# Editing a minibinder against acetylglutamate semialdehyde dehydrogenase

Target, from a Bacillaceae acetylglutamate semialdehyde dehydrogenase: MQKGFSPNEFVKADILQQYNEEEANYRIITSLSKEEKEEYSVLLGKLKRIHRKNSKSTTKEKGETLEKLVSFLIEKSTVFEIHQNIRTSSNEIDQLIAINAIGRKFKAKGYLDLKDDIILSECKNYHEKVGVTWVGKFASLMTYTESRLGLIFSYHGLAGKGWEDAIGLTKKLYLGRPKDEKLFILDFNKEDFERIEKGHNLLELIKAKTLALQTDTKFEHLITSHPAQ

Starting minibinder, 91 residues: MDEERRREREELRRRMEEMKREIEEAIKKSGDQELRDLADYLEFLVEKFRKSTGSGGSGSSFRTVKQQFDIFLALYNPIMREYERKERERR

The site centred on a target helix spanning V132 to Y144, bordered by loops carrying S89 to N91, Y126, G131, R177 and E181. The binder faced it with helices 2 and 3.

All structures and outcomes here came from computation, and none was measured at the bench. Each mutant was built on and compared with the working design, meaning the best one up to that point.

## Helix 3 at the rim of the site

Following Q67R, the binder was predicted to bind more tightly than the starting design. The glutamine had no steady partner, whereas the longer, positively charged arginine lay against target E181 and formed a salt bridge with it. Binder D40 also gained a salt bridge to target K137, so either pairing may have contributed. Q67R was carried forward.

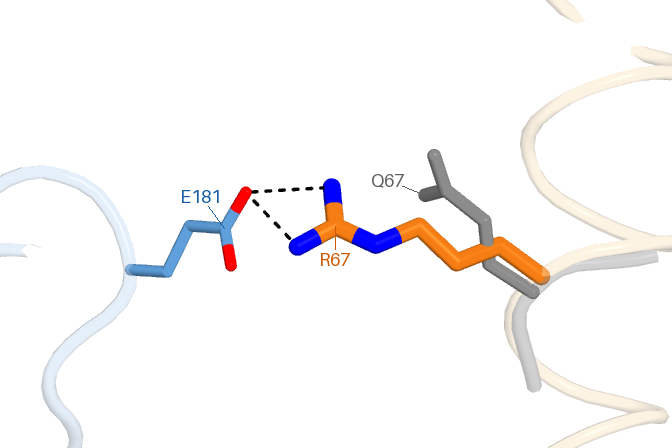
Q67R beside target E181, with the old side chain in gray, the new one in orange and the target in blue. In every panel, a dashed line is a polar contact in that particular model; the text goes by what most predictions agree on, which may be fewer bonds.

R63K rendered the binder more potent in predicted binding than the working design. Both side chains are positively charged and neither made a lasting contact with the target, so the contacts did not explain the gain. R63K joined Q67R in the working design.

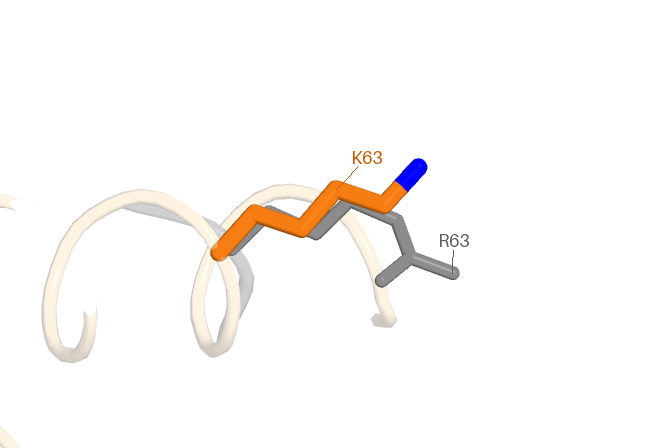
R63K, with no target residue near enough to draw.

## Along the target's central helix

What D37E produced was much weaker predicted binding. On binder helix 2, the aspartate had hydrogen-bonded to target Y126 and rested against both Y126 and T133. With glutamate, the binder could not be placed reliably. Since the charge was unchanged, the extra methylene may have pushed the carboxylate beyond a spot suited to the shorter acid. D37 stayed.

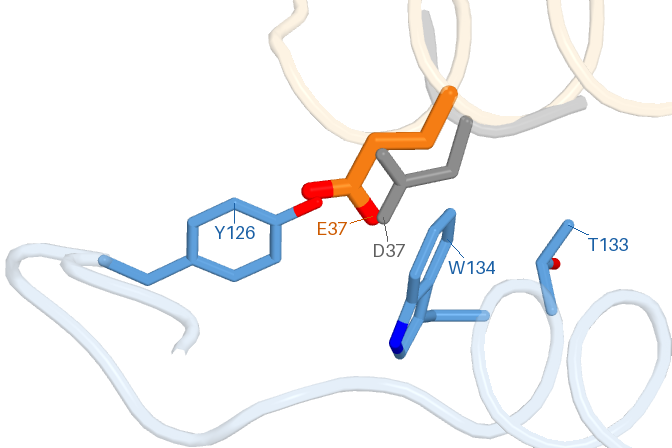
D37E laid onto the earlier design's pose, with target Y126, T133 and W134.

For the Q68N mutant, computed affinity declined. From binder helix 3, glutamine had hydrogen-bonded to target S140 and touched S140, T143 and Y144. Asparagine offers the same amide on a shorter arm, and it lost both the hydrogen bond and the Y144 contact, which suggested that reach mattered. Binder E34 also lost its bond to target T133, and new packing elsewhere, including binder I71 on target L173, did not compensate. The edit was dropped.

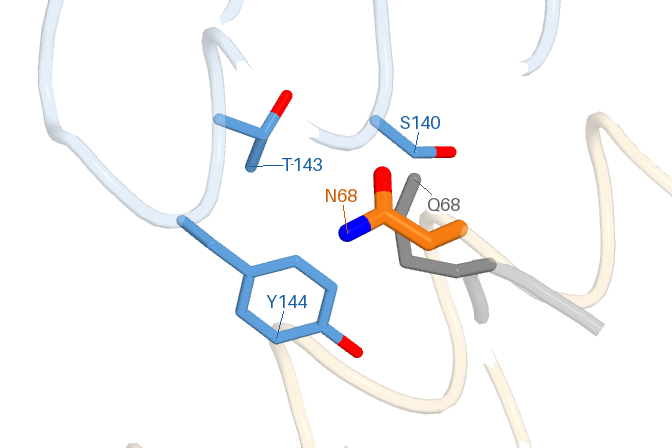
Q68N with target S140, T143 and Y144.

Y41F on binder helix 2 sent predicted binding down. Phenylalanine covered the same target residues as tyrosine, namely T133, G136, K137 and S140. Without the hydroxyl, however, it could not hydrogen-bond to target S140 or the G136 backbone. Those bonds were the likely cost, and the tyrosine was retained.

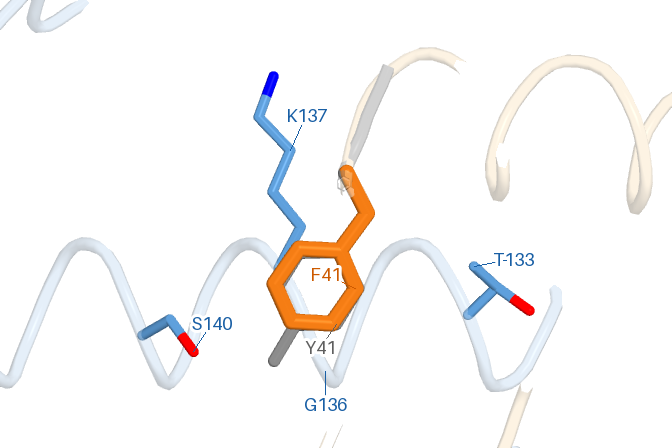
Y41F with target T133, G136, K137 and S140.

Following E34F, the binder was expected to bind far less tightly. The glutamate, early in binder helix 2, had sat against target G131 and hydrogen-bonded to both the backbone and side chain of target T133. The mutant gave no trustworthy bound arrangement. A carboxylate suits the exposed backbone NH groups at the start of a helix, and a bulky nonpolar ring probably could not fill that role. E34 stayed.

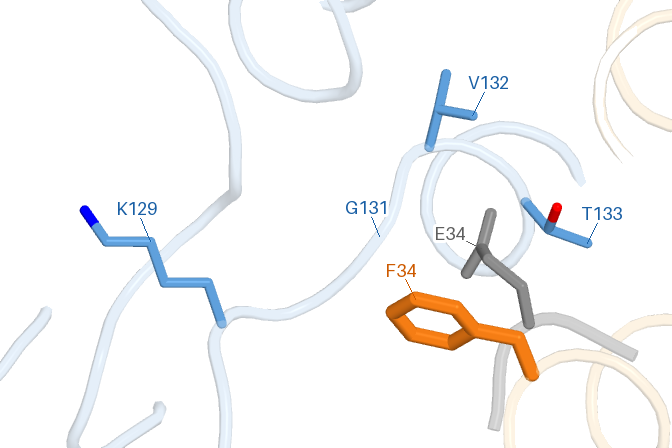
E34F laid onto the earlier design's pose, with target K129, G131, V132 and T133.

F44R left the binder far less potent in modelled binding. The phenylalanine on binder helix 2 had nestled among target K137, S140, L141 and Y144, while the arginine mutant had no dependable placement. A plausible reason was that the edit put a positive charge into a largely greasy patch beside a lysine. It was discarded.

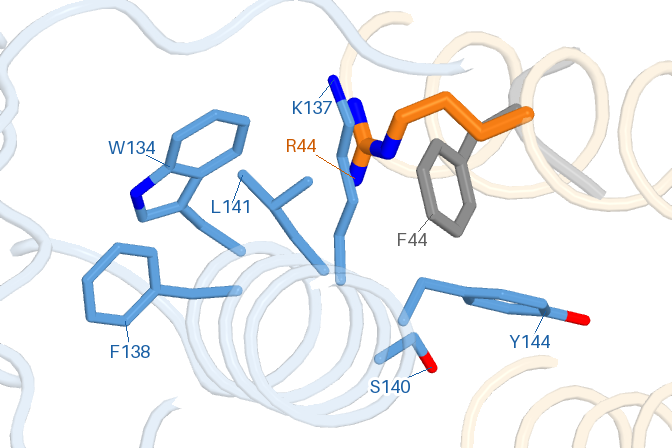
F44R laid onto the earlier design's pose, with target W134, K137, F138, S140, L141 and Y144.

What I71L produced was much tighter predicted binding. On binder helix 3, isoleucine had only grazed target R177, whereas leucine settled against target G136. Glycine leaves a hollow on a helix surface, and leucine, which branches farther from the backbone than isoleucine, may have fitted it better. Leucine's greater preference for helices could also have helped. The working design now carried R63K/Q67R/I71L.

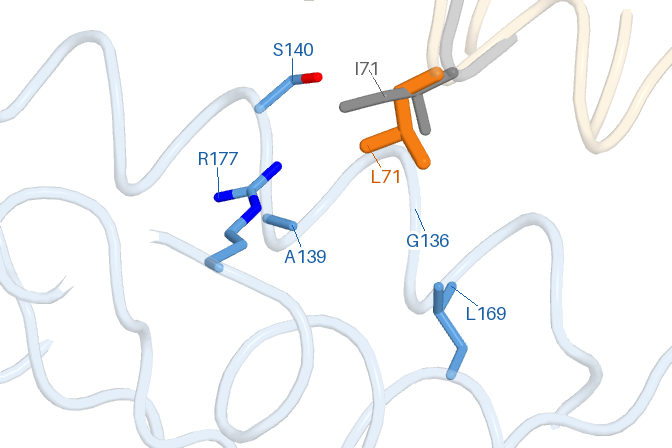
I71L with target G136, A139, S140, L169 and R177.

## Around target Y144 and the neighbouring loop

For the Q68L mutant, predicted affinity fell. Leucine preserved the glutamine's packing against target S140, T143 and Y144 but could not hydrogen-bond to S140. Binder Q33 and E34 also lost some contacts at the other end of the site. Taken with Q68N, this suggested that filling the space was not enough without a well-placed polar tip. Q68 stayed.

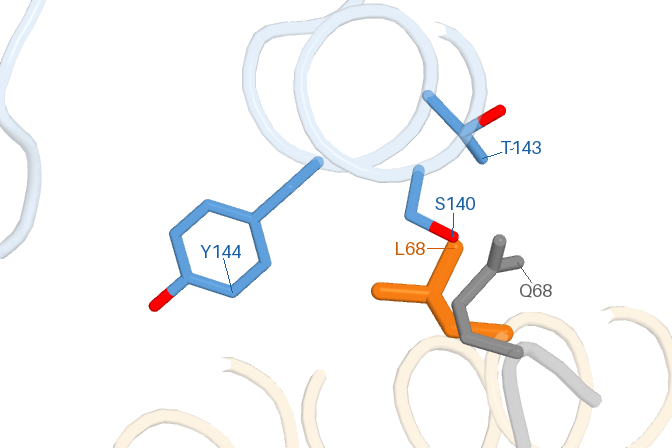
Q68L with target S140, T143 and Y144.

K48V on binder helix 2 brought computed binding down. Lysine had lain along target Y144 and reached the adjacent target loop, hydrogen-bonding to N91 and the S90 backbone. Valine kept only the Y144 contact. Binder F44, E47 and K51 gained packing against that loop, but this apparently could not replace the bonds, and binder E34 lost contacts too. The edit was not kept.

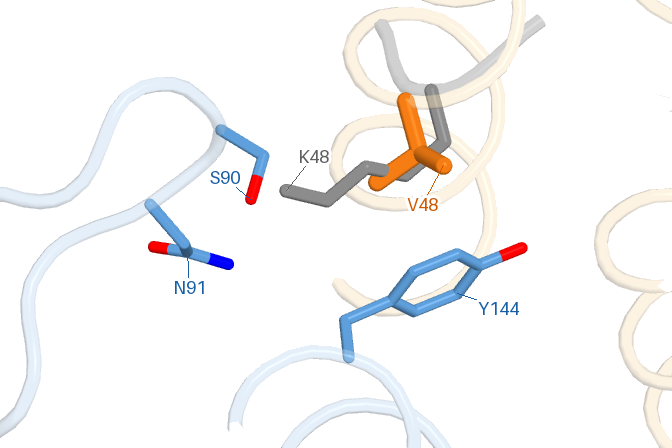
K48V with target S90, N91 and Y144.

Following Q68D, the binder was predicted to hold the target less tightly. Aspartate still touched target S140, but the hydrogen bond was gone, as was the packing against target T143 and Y144. Its shortness and its charge could both have hurt, though the loss shared by all three replacements was the S140 bond. Glutamine was retained.

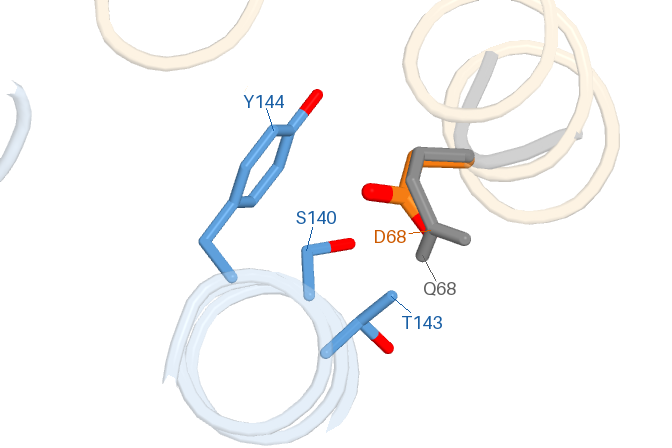
Q68D with target S140, T143 and Y144.

## Near target T133 and beyond the interface

E34K made the binder less potent in predicted binding. In the working design, glutamate touched target G131 and hydrogen-bonded to target T133 and the V132 backbone. Lysine traded these for a salt bridge with target D165, and binder Q33 came away from target Y126. As with E34F, the likely problem was losing a hydrogen-bond acceptor at the start of the target helix. The edit was dropped.

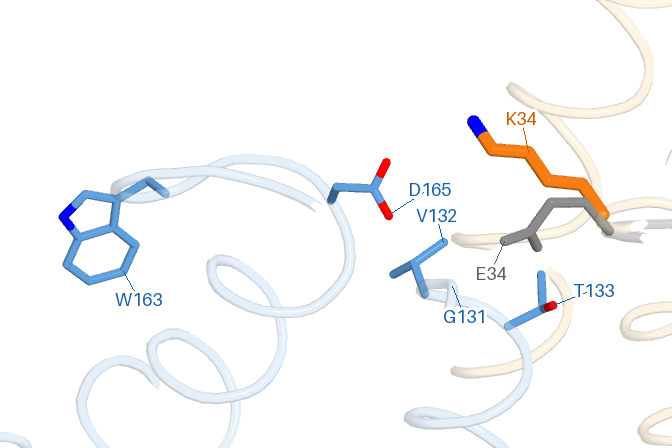
E34K with target G131, V132, T133, W163 and D165.

What I79V produced was essentially unaltered predicted binding. Isoleucine on binder helix 3 had just brushed target V132 and T133, and the smaller valine brushed only T133. Binder E34 lost its bond to the target V132 backbone and binder Y41 its contact with target T133, with no evident penalty. This peripheral position seemed to tolerate trimming, but I79 stayed.

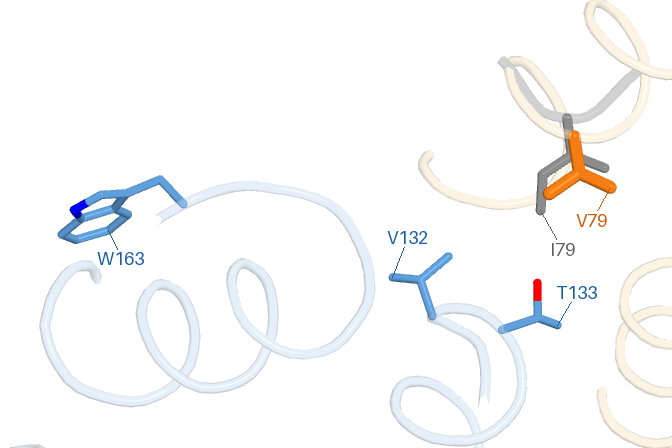
I79V with target V132, T133 and W163.

For the R9I mutant, computed affinity held about steady. The position lay on binder helix 1, where neither arginine nor isoleucine had a stable target contact, which probably explained why removing a charge mattered so little. The working design was unchanged.

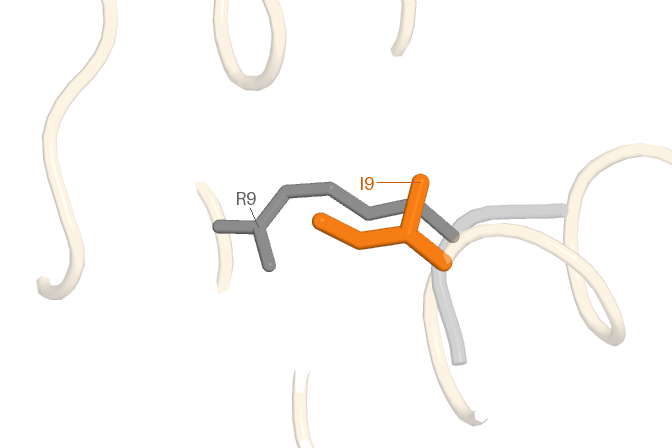
R9I, with no target residue near enough to draw.

E82A on binder helix 3 sent predicted binding sharply down. Neither side chain engaged the target consistently, so direct contacts did not explain the drop. Elsewhere, binder Q33 lost target Y126, and binder E34 lost target G131 and its bond to the V132 backbone. The glutamate may have helped position this end of the binder indirectly, and it was retained.

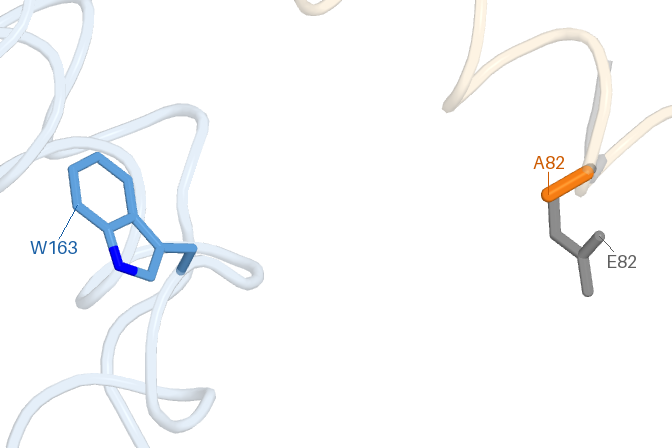
E82A with target W163.

## Helix 2 opposite target N91

Following F44Y, the binder was expected to bind less tightly. Tyrosine kept the ring's contacts with target K137, S140, L141 and Y144 and added a hydrogen bond to target N91, while binder K48 gained one to target S90. The contacts alone therefore did not account for the decline. Perhaps stripping water from the hydroxyl cost more than the bonds repaid, which would fit F44R in pointing to a nonpolar preference. F44 stayed.

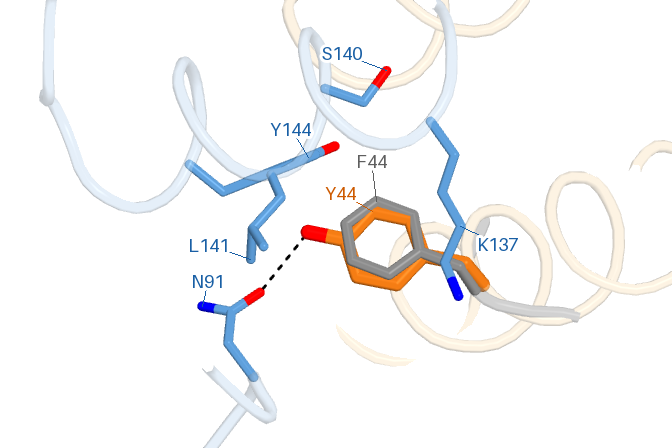
F44Y with target N91, K137, S140, L141 and Y144.

K48S rendered the binder far less potent in modelled binding. Serine made no persistent target contact, giving up the lysine's bonds to target S90 and N91 along with its packing on Y144. Binder Q33 and E34 lost contacts as well. Serine was presumably too short to use its polar group, and valine's remaining hold on target Y144 may explain why K48V had cost less. The edit was discarded.

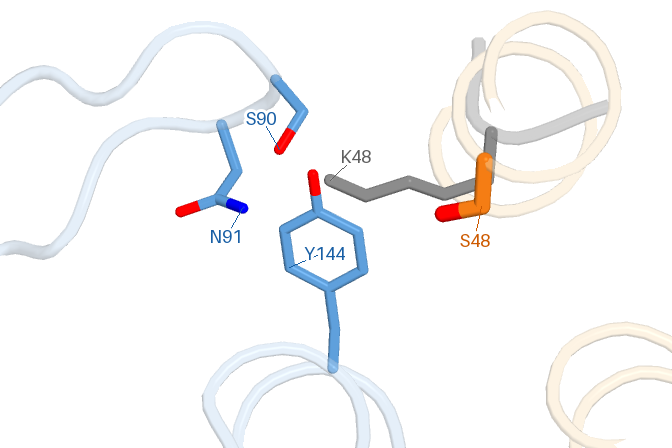
K48S with target S90, N91 and Y144.

## The whole interface

The best design overall was R63K/Q67R/I71L, with a confidently modelled interface and much stronger predicted binding than the start.

Final sequence: MDEERRREREELRRRMEEMKREIEEAIKKSGDQELRDLADYLEFLVEKFRKSTGSGGSGSSFKTVKRQFDLFLALYNPIMREYERKERERR

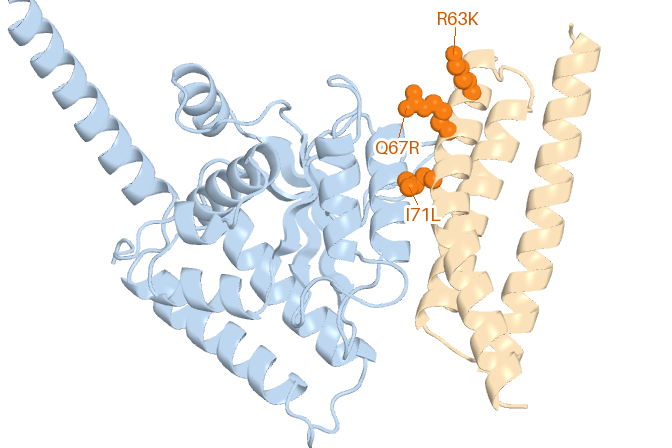
The final complex, with the target in pale blue, the binder in pale orange and the R63K/Q67R/I71L side chains as orange spheres.

On binder helix 2, the predictions favored an aromatic centre flanked by polar anchors. The centre was Y41, with its hydroxyl bonded to target G136 and S140, and a nonpolar F44 against target L141 and Y144. The anchors were E34 at the start of the target helix, the short acid D37 at target Y126, and a long K48 reaching target S90 and N91.

On binder helix 3, they favored Q68 for its reach to target S140, L71 over target G136, and R67 near target E181. K63 and E82 were also preferred despite lacking steady target contacts, while binder positions 9 and 79 each tolerated the one edit tried.

The predictions argued against shortening binder residues 48 or 68, lengthening 37, or removing the hydrogen-bonding groups at 34, 41 and 68. They also disfavored a positive charge at 34 and added polarity at 44, even when the edit brought a new salt bridge or hydrogen bond.